Biochemist: The target is a PaaI family thioesterase from Actinomycetota, and the binder is a 67-residue minibinder.

Target sequence: MSAVDDAVLARWNDCGWYGLTGLEVLSADEHGSRFRMTVGDAHLQAYGTAHGGSLAGLLDAAMGLAAIAAVDPDEGCATIEMKINFTAPVPPGEVLAQGRVLTLGRRIIVASAEATLPGGTVAAAAMGTFTRFMEAS

Starting design: SNEEEEEFVDDLIDAAKVMFKHGQSFSTIKEIIKRLAGDDLSELISKAKDFEELIKILEEYKEKLSS

How does it sit?

Structural biologist: Its first two helices lie against the target's strands and an adjoining loop. Binder D11 hydrogen-bonds to that loop's backbone at R106 and R107, and binder E7 forms a salt bridge with R106. Binder F8, L12 and L36 gather around target I108, while binder M19, H22 and Q24 meet target M127. All structures and outcomes here are computed, not measured.

Biochemist: Call the best design so far the parent sequence. Assume L58M is introduced. Is binding predicted to drop?

Structural biologist: No, it's predicted to stay level. This position is in the binder's fourth helix, where neither side chain keeps contact with the target. The parent sequence stands.

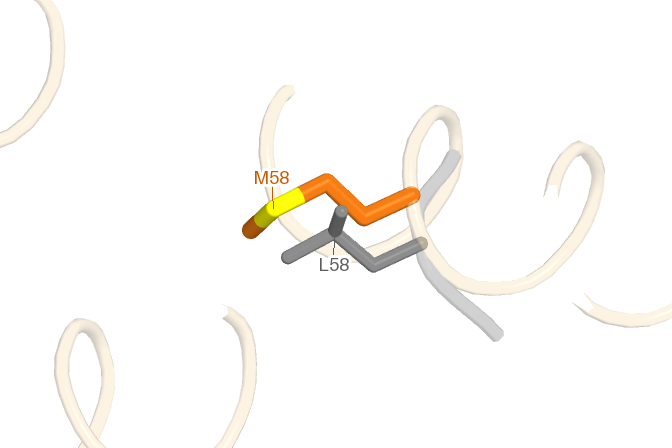
Binder edit L58M, with the old side chain gray and the new one orange; target residues, blue in close-ups, are too distant to appear. Here and below, any dashes link polar atoms that lie close in one sampled model; the text goes by what most predictions agree on, which may be fewer bonds.

Biochemist: Good or bad for binding: Q24Y?

Structural biologist: Bad, by prediction, so it's dropped. Q24 sits in a binder loop against target M127. With tyrosine, the binder can't be placed reliably; perhaps the ring fits poorly there.

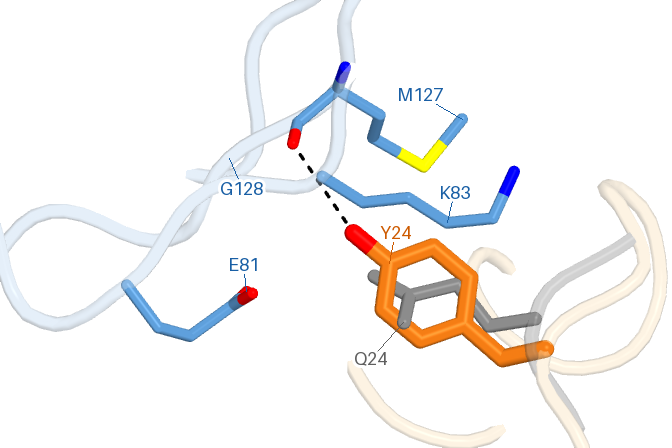
Q24Y near target E81, K83, M127 and G128.

Biochemist: Tell me if E7S+L36G compromises binding.

Structural biologist: No, predicted binding is intact, though neither edit is kept. The salt bridge to target R106 goes, and target I108 loses packing from binder positions 8, 11 and 36. New contacts may compensate: binder G36 makes a backbone hydrogen bond to target R107, and binder Q24 and T28 reach target E81.

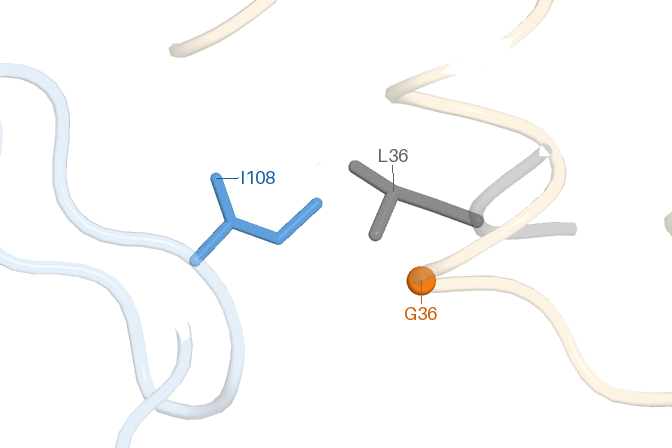
L36G beside target I108.

Biochemist: Should D14S+H22M be considered a gain-of-binding mutant?

Structural biologist: No, it's computed to be neutral and is left behind. Binder position 14 only grazes target T103 either way. Binder M22 keeps histidine's contact with target M127 but loses target L102, suggesting that contact is dispensable.

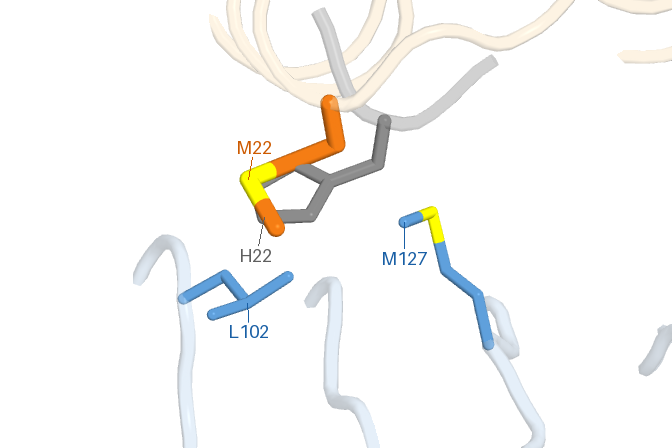
H22M with target L102 and M127.

Biochemist: Assume D14Y+M19I+Q24E is introduced. Does predicted binding drop?

Structural biologist: Yes, it's predicted to drop, so the parent sequence stays. Binder M19 and Q24 both rest on target M127, and D14 lies near target T103. The mutant has no dependable placement, and no single edit can be blamed.

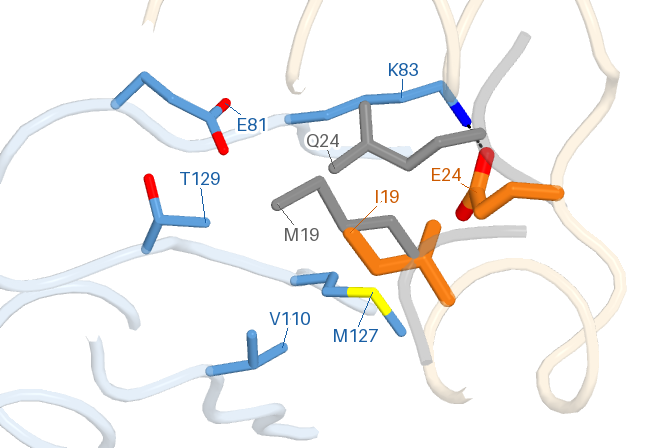
M19I and Q24E among target E81, K83, V110, M127 and T129.

Biochemist: Is D11Y good or bad for binding?

Structural biologist: Bad, the prediction says, and it's discarded. Binder D11 tucks against target G105 and I108, and its small carboxylate suits the loop's backbone NH groups. Tyrosine probably can't reproduce that fit, and the binder's position becomes uncertain.

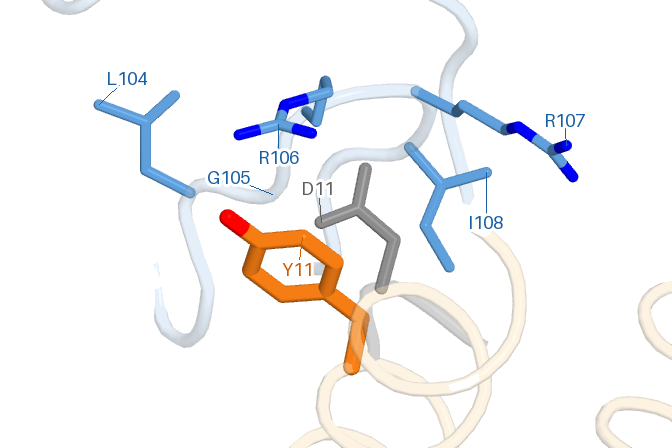
D11Y beside the target stretch from L104 to I108.

Biochemist: Tell me whether E7Q+L12E+A15L compromises binding.

Structural biologist: Yes, modelled binding is compromised, and the edits are set aside. They remove the charge paired with target R106, put a charge where leucine meets target I108, and add bulk near target I108 and V110. Any could hurt, but there's no trustworthy bound structure to inspect.

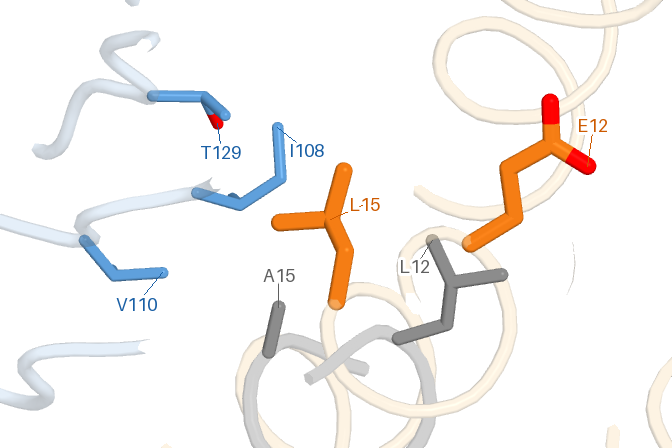
A15L and L12E facing target I108, V110 and T129.

Biochemist: Should M19F count as a gain-of-binding mutant?

Structural biologist: Yes, it gains predicted binding and becomes the parent sequence. From the binder's first helix, methionine rests only on target M127, whereas phenylalanine also covers target V110 and T129. The broad ring probably fills this largely nonpolar patch of strands more completely.

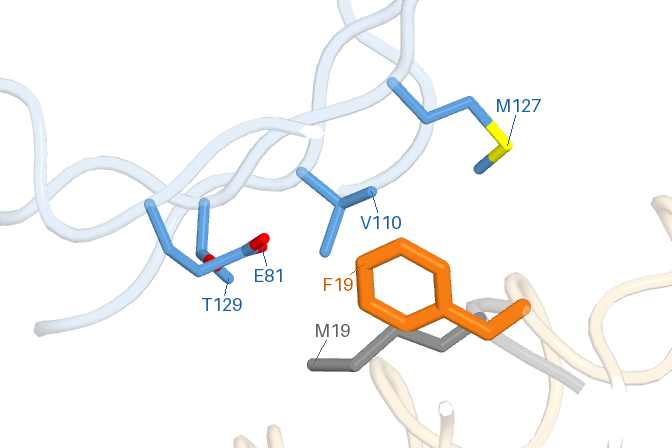
M19F with target E81, V110, M127 and T129.

Biochemist: Suppose F8L+H22N+Q24M is added. Is binding expected to fall?

Structural biologist: Yes, it's expected to fall sharply, so none is retained. In the parent sequence, F8 leans on target R107 and I108, H22 meets target L102 and M127, and Q24 brushes target K83 and M127. The mutant's placement is unresolved, leaving the cause open.

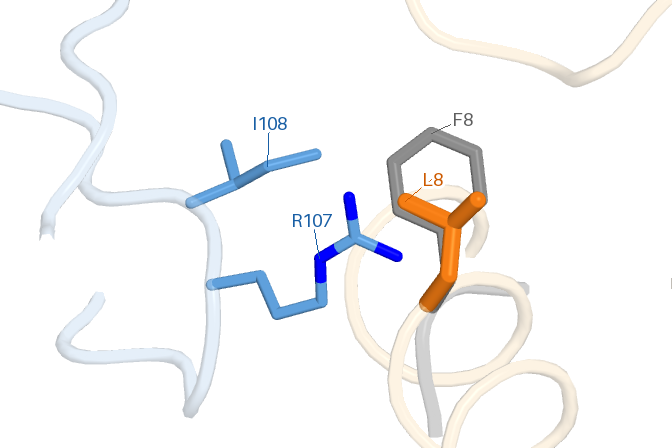
F8L beside target R107 and I108.

Biochemist: Good or bad for binding: V18A+I32R?

Structural biologist: Good, by prediction, and both join the parent sequence. In the binder's second helix, I32 simply rests on target E81; arginine forms a salt bridge with it and hydrogen-bonds to the backbone of target M127. Binder A18 gives up valine's packing on target L102, T103 and V110, and binder F19 also loses V110. The charge pairing looks helpful, but the edits aren't separated.

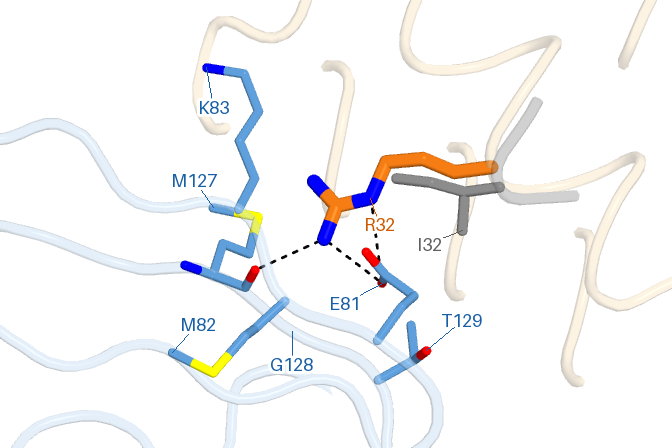
I32R amid target residues including E81, K83, M127 and T129.

Biochemist: Tell me if E4D+R32V compromises binding.

Structural biologist: No, computed binding holds, and the parent sequence stays. Binder position 4 loses its salt bridge and hydrogen bond with target R107, and binder V32 merely lies against target E81. Meanwhile binder A18 and F19 settle onto target V110, and binder Q24 onto target M127. Packing may offset the lost polar bonds, so arginine doesn't look essential.

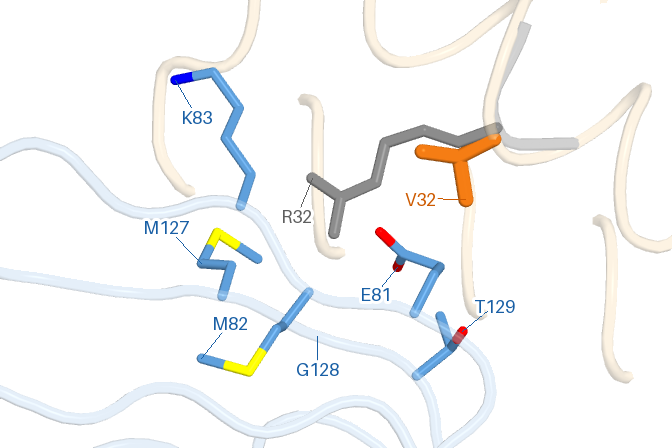
R32V with the target stretches E81 to K83 and M127 to T129.

Biochemist: Should H22N alone be considered a gain of binding?

Structural biologist: No, it's predicted to be neutral and isn't adopted here. Like methionine, asparagine keeps target M127 and lets go of target L102. That points toward the other edits, or the combination, as the trouble in F8L+H22N+Q24M.

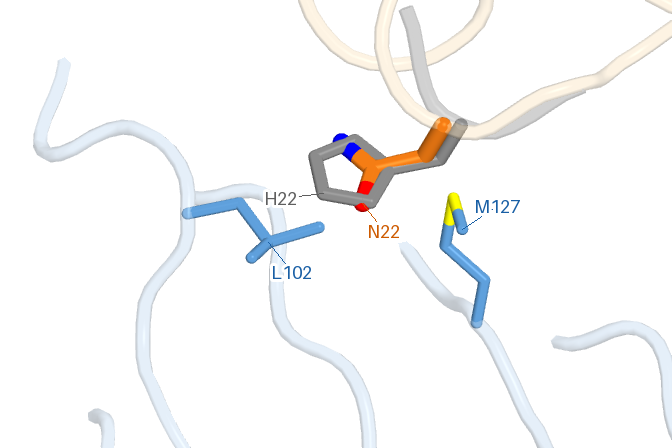
H22N next to target L102 and M127.

Biochemist: Assume D11M+Q24V+L36I is introduced. Is binding predicted to drop?

Structural biologist: Yes, it's predicted to drop steeply, and the mutant is discarded. Binder D11 now hydrogen-bonds to the backbone of target R106, R107 and I108, which methionine is ill suited to do. But binder L36, against target I80, I108 and T129, changes too, as does Q24, and no reliable arrangement emerges.

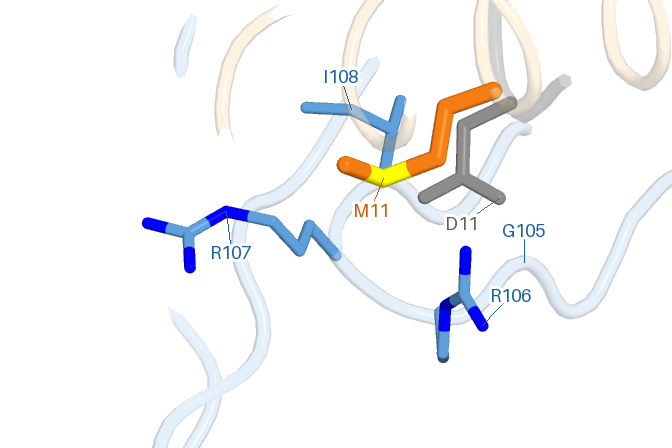
D11M at target G105, R106, R107 and I108.

Biochemist: Good or bad for binding: E4L+F8M?

Structural biologist: Neither, in the prediction, so the parent sequence remains. Binder L4 loses glutamate's polar bonds to target R107. Binder M8 also leaves R107 but stays on target I108, and binder F19 regains target V110. Nonpolar cover for I108 may be what position 8 mainly supplies.

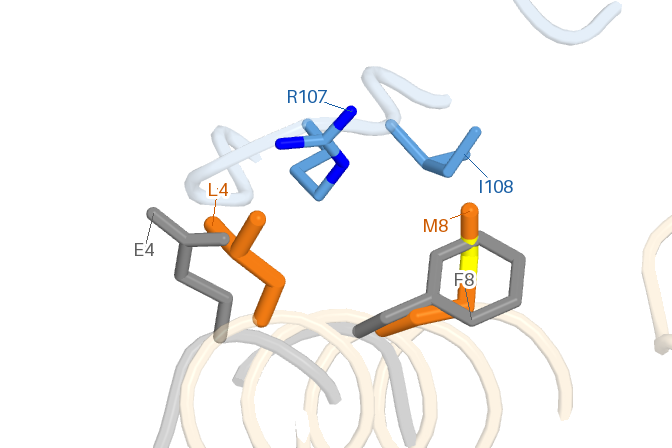
F8M and E4L near target R107 and I108.

Biochemist: Tell me whether D11I+R32L compromises binding.

Structural biologist: Yes, predicted binding suffers badly, and both are dropped. Nonpolar side chains replace the binder's links to the target's loop backbone and E81, and no clear binding mode remains. Since position 32 tolerates valine in another mutant, losing D11 is the likelier cause.

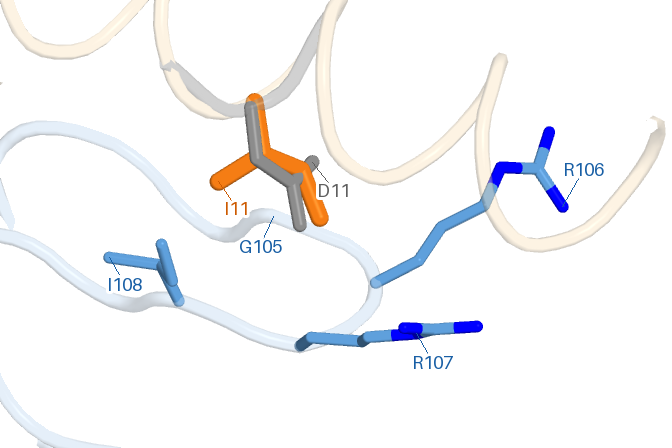
D11I, laid onto the earlier design's pose, with target G105, R106, R107 and I108.

Biochemist: Should F8E+Q24E be considered a gain-of-binding mutant?

Structural biologist: No, it loses a great deal of predicted binding and isn't kept. Yet binder E8 forms a salt bridge with target R107, and binder E24, where glutamine makes only light contact, forms one with target K83. Position 8 no longer covers target I108, though. Perhaps the new pairs can't repay that loss and the cost of stripping water from charges.

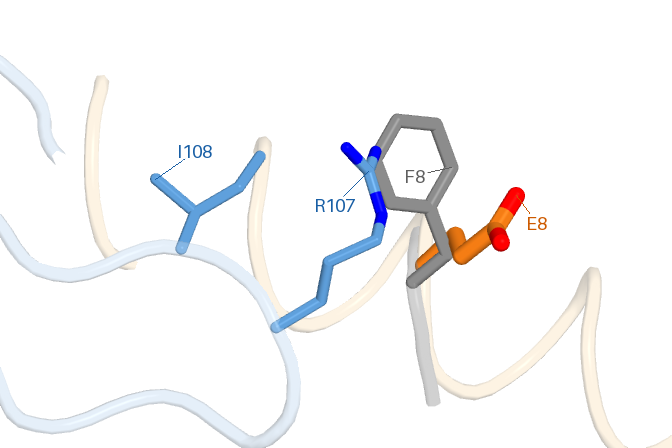
F8E with target R107 and I108.

Biochemist: Suppose F20W+R35L is introduced. Is binding expected to drop?

Structural biologist: No, it's expected to rise, and both enter the parent sequence. Binder R35 has no lasting target contact, whereas leucine lies against target E81, and binder F19 regains target V110. Binder position 20 has no stable target contact either way, so the contacts don't explain any contribution from tryptophan.

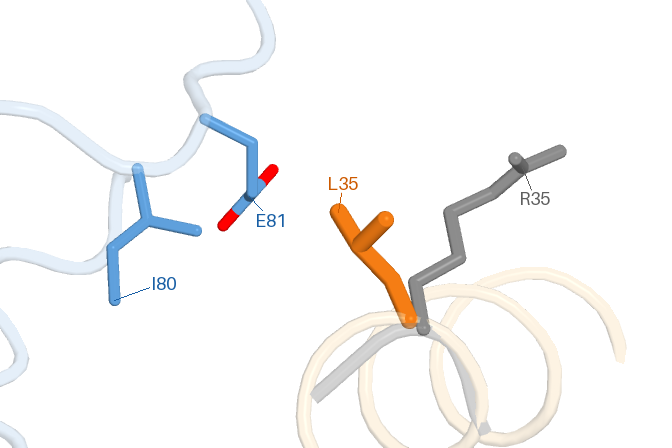
R35L beside target I80 and E81.

Biochemist: Good or bad for binding: D14N+H22N+T28N?

Structural biologist: Good, as computed, and all three are carried forward. Binder N14 eases away from target T103, N22 keeps target M127 but loses L102, and N28 skims target K83 just as threonine does. Binder Q24 returns to target M127, which may help, but the contacts don't clearly explain the gain. H22N alone is neutral in an earlier parent sequence.

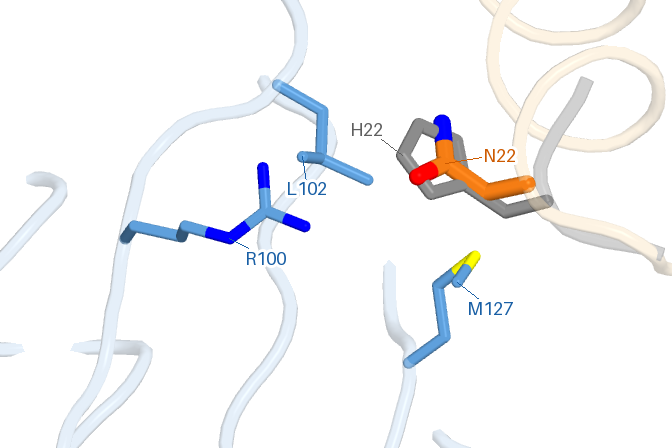
H22N with target R100, L102 and M127.

Biochemist: Which design is best overall?

Structural biologist: The one carrying D14N+V18A+M19F+F20W+H22N+T28N+I32R+R35L. It's predicted to bind far better than the start, with a confidently modelled interface.

Final design: SNEEEEEFVDDLINAAKAFWKNGQSFSNIKERIKLLAGDDLSELISKAKDFEELIKILEEYKEKLSS

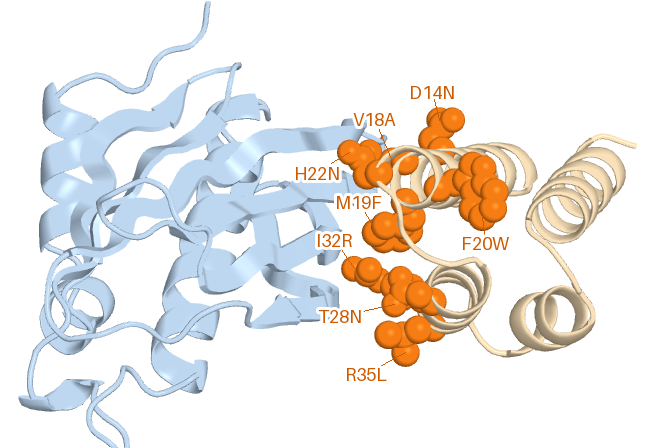
The whole final complex, with the target pale blue, the binder pale orange and side chains that differ from the start as orange spheres.

Biochemist: So what does this target want from a binder?

Structural biologist: The predictions favor a polar anchor beside nonpolar packing. Binder D11 holds the target backbone from R106 to I108, binder F8 and L36 cover target I108, and an aromatic ring at binder position 19 spans target V110, M127 and T129. M19F is the only gain traced to a single edit. Binder R32 pairs with target E81, and binder Q24 rests on target M127. Binder positions 4, 22, 32 and 36 appear to allow alternatives, some seen only in combinations.

The predictions argue against replacing binder D11 or Q24, since every mutant that does so fares worse, though only the tyrosine edits stand alone. More tentatively, they discourage acidic side chains at binder positions 8 and 12, facing target I108, even where a new salt bridge can form.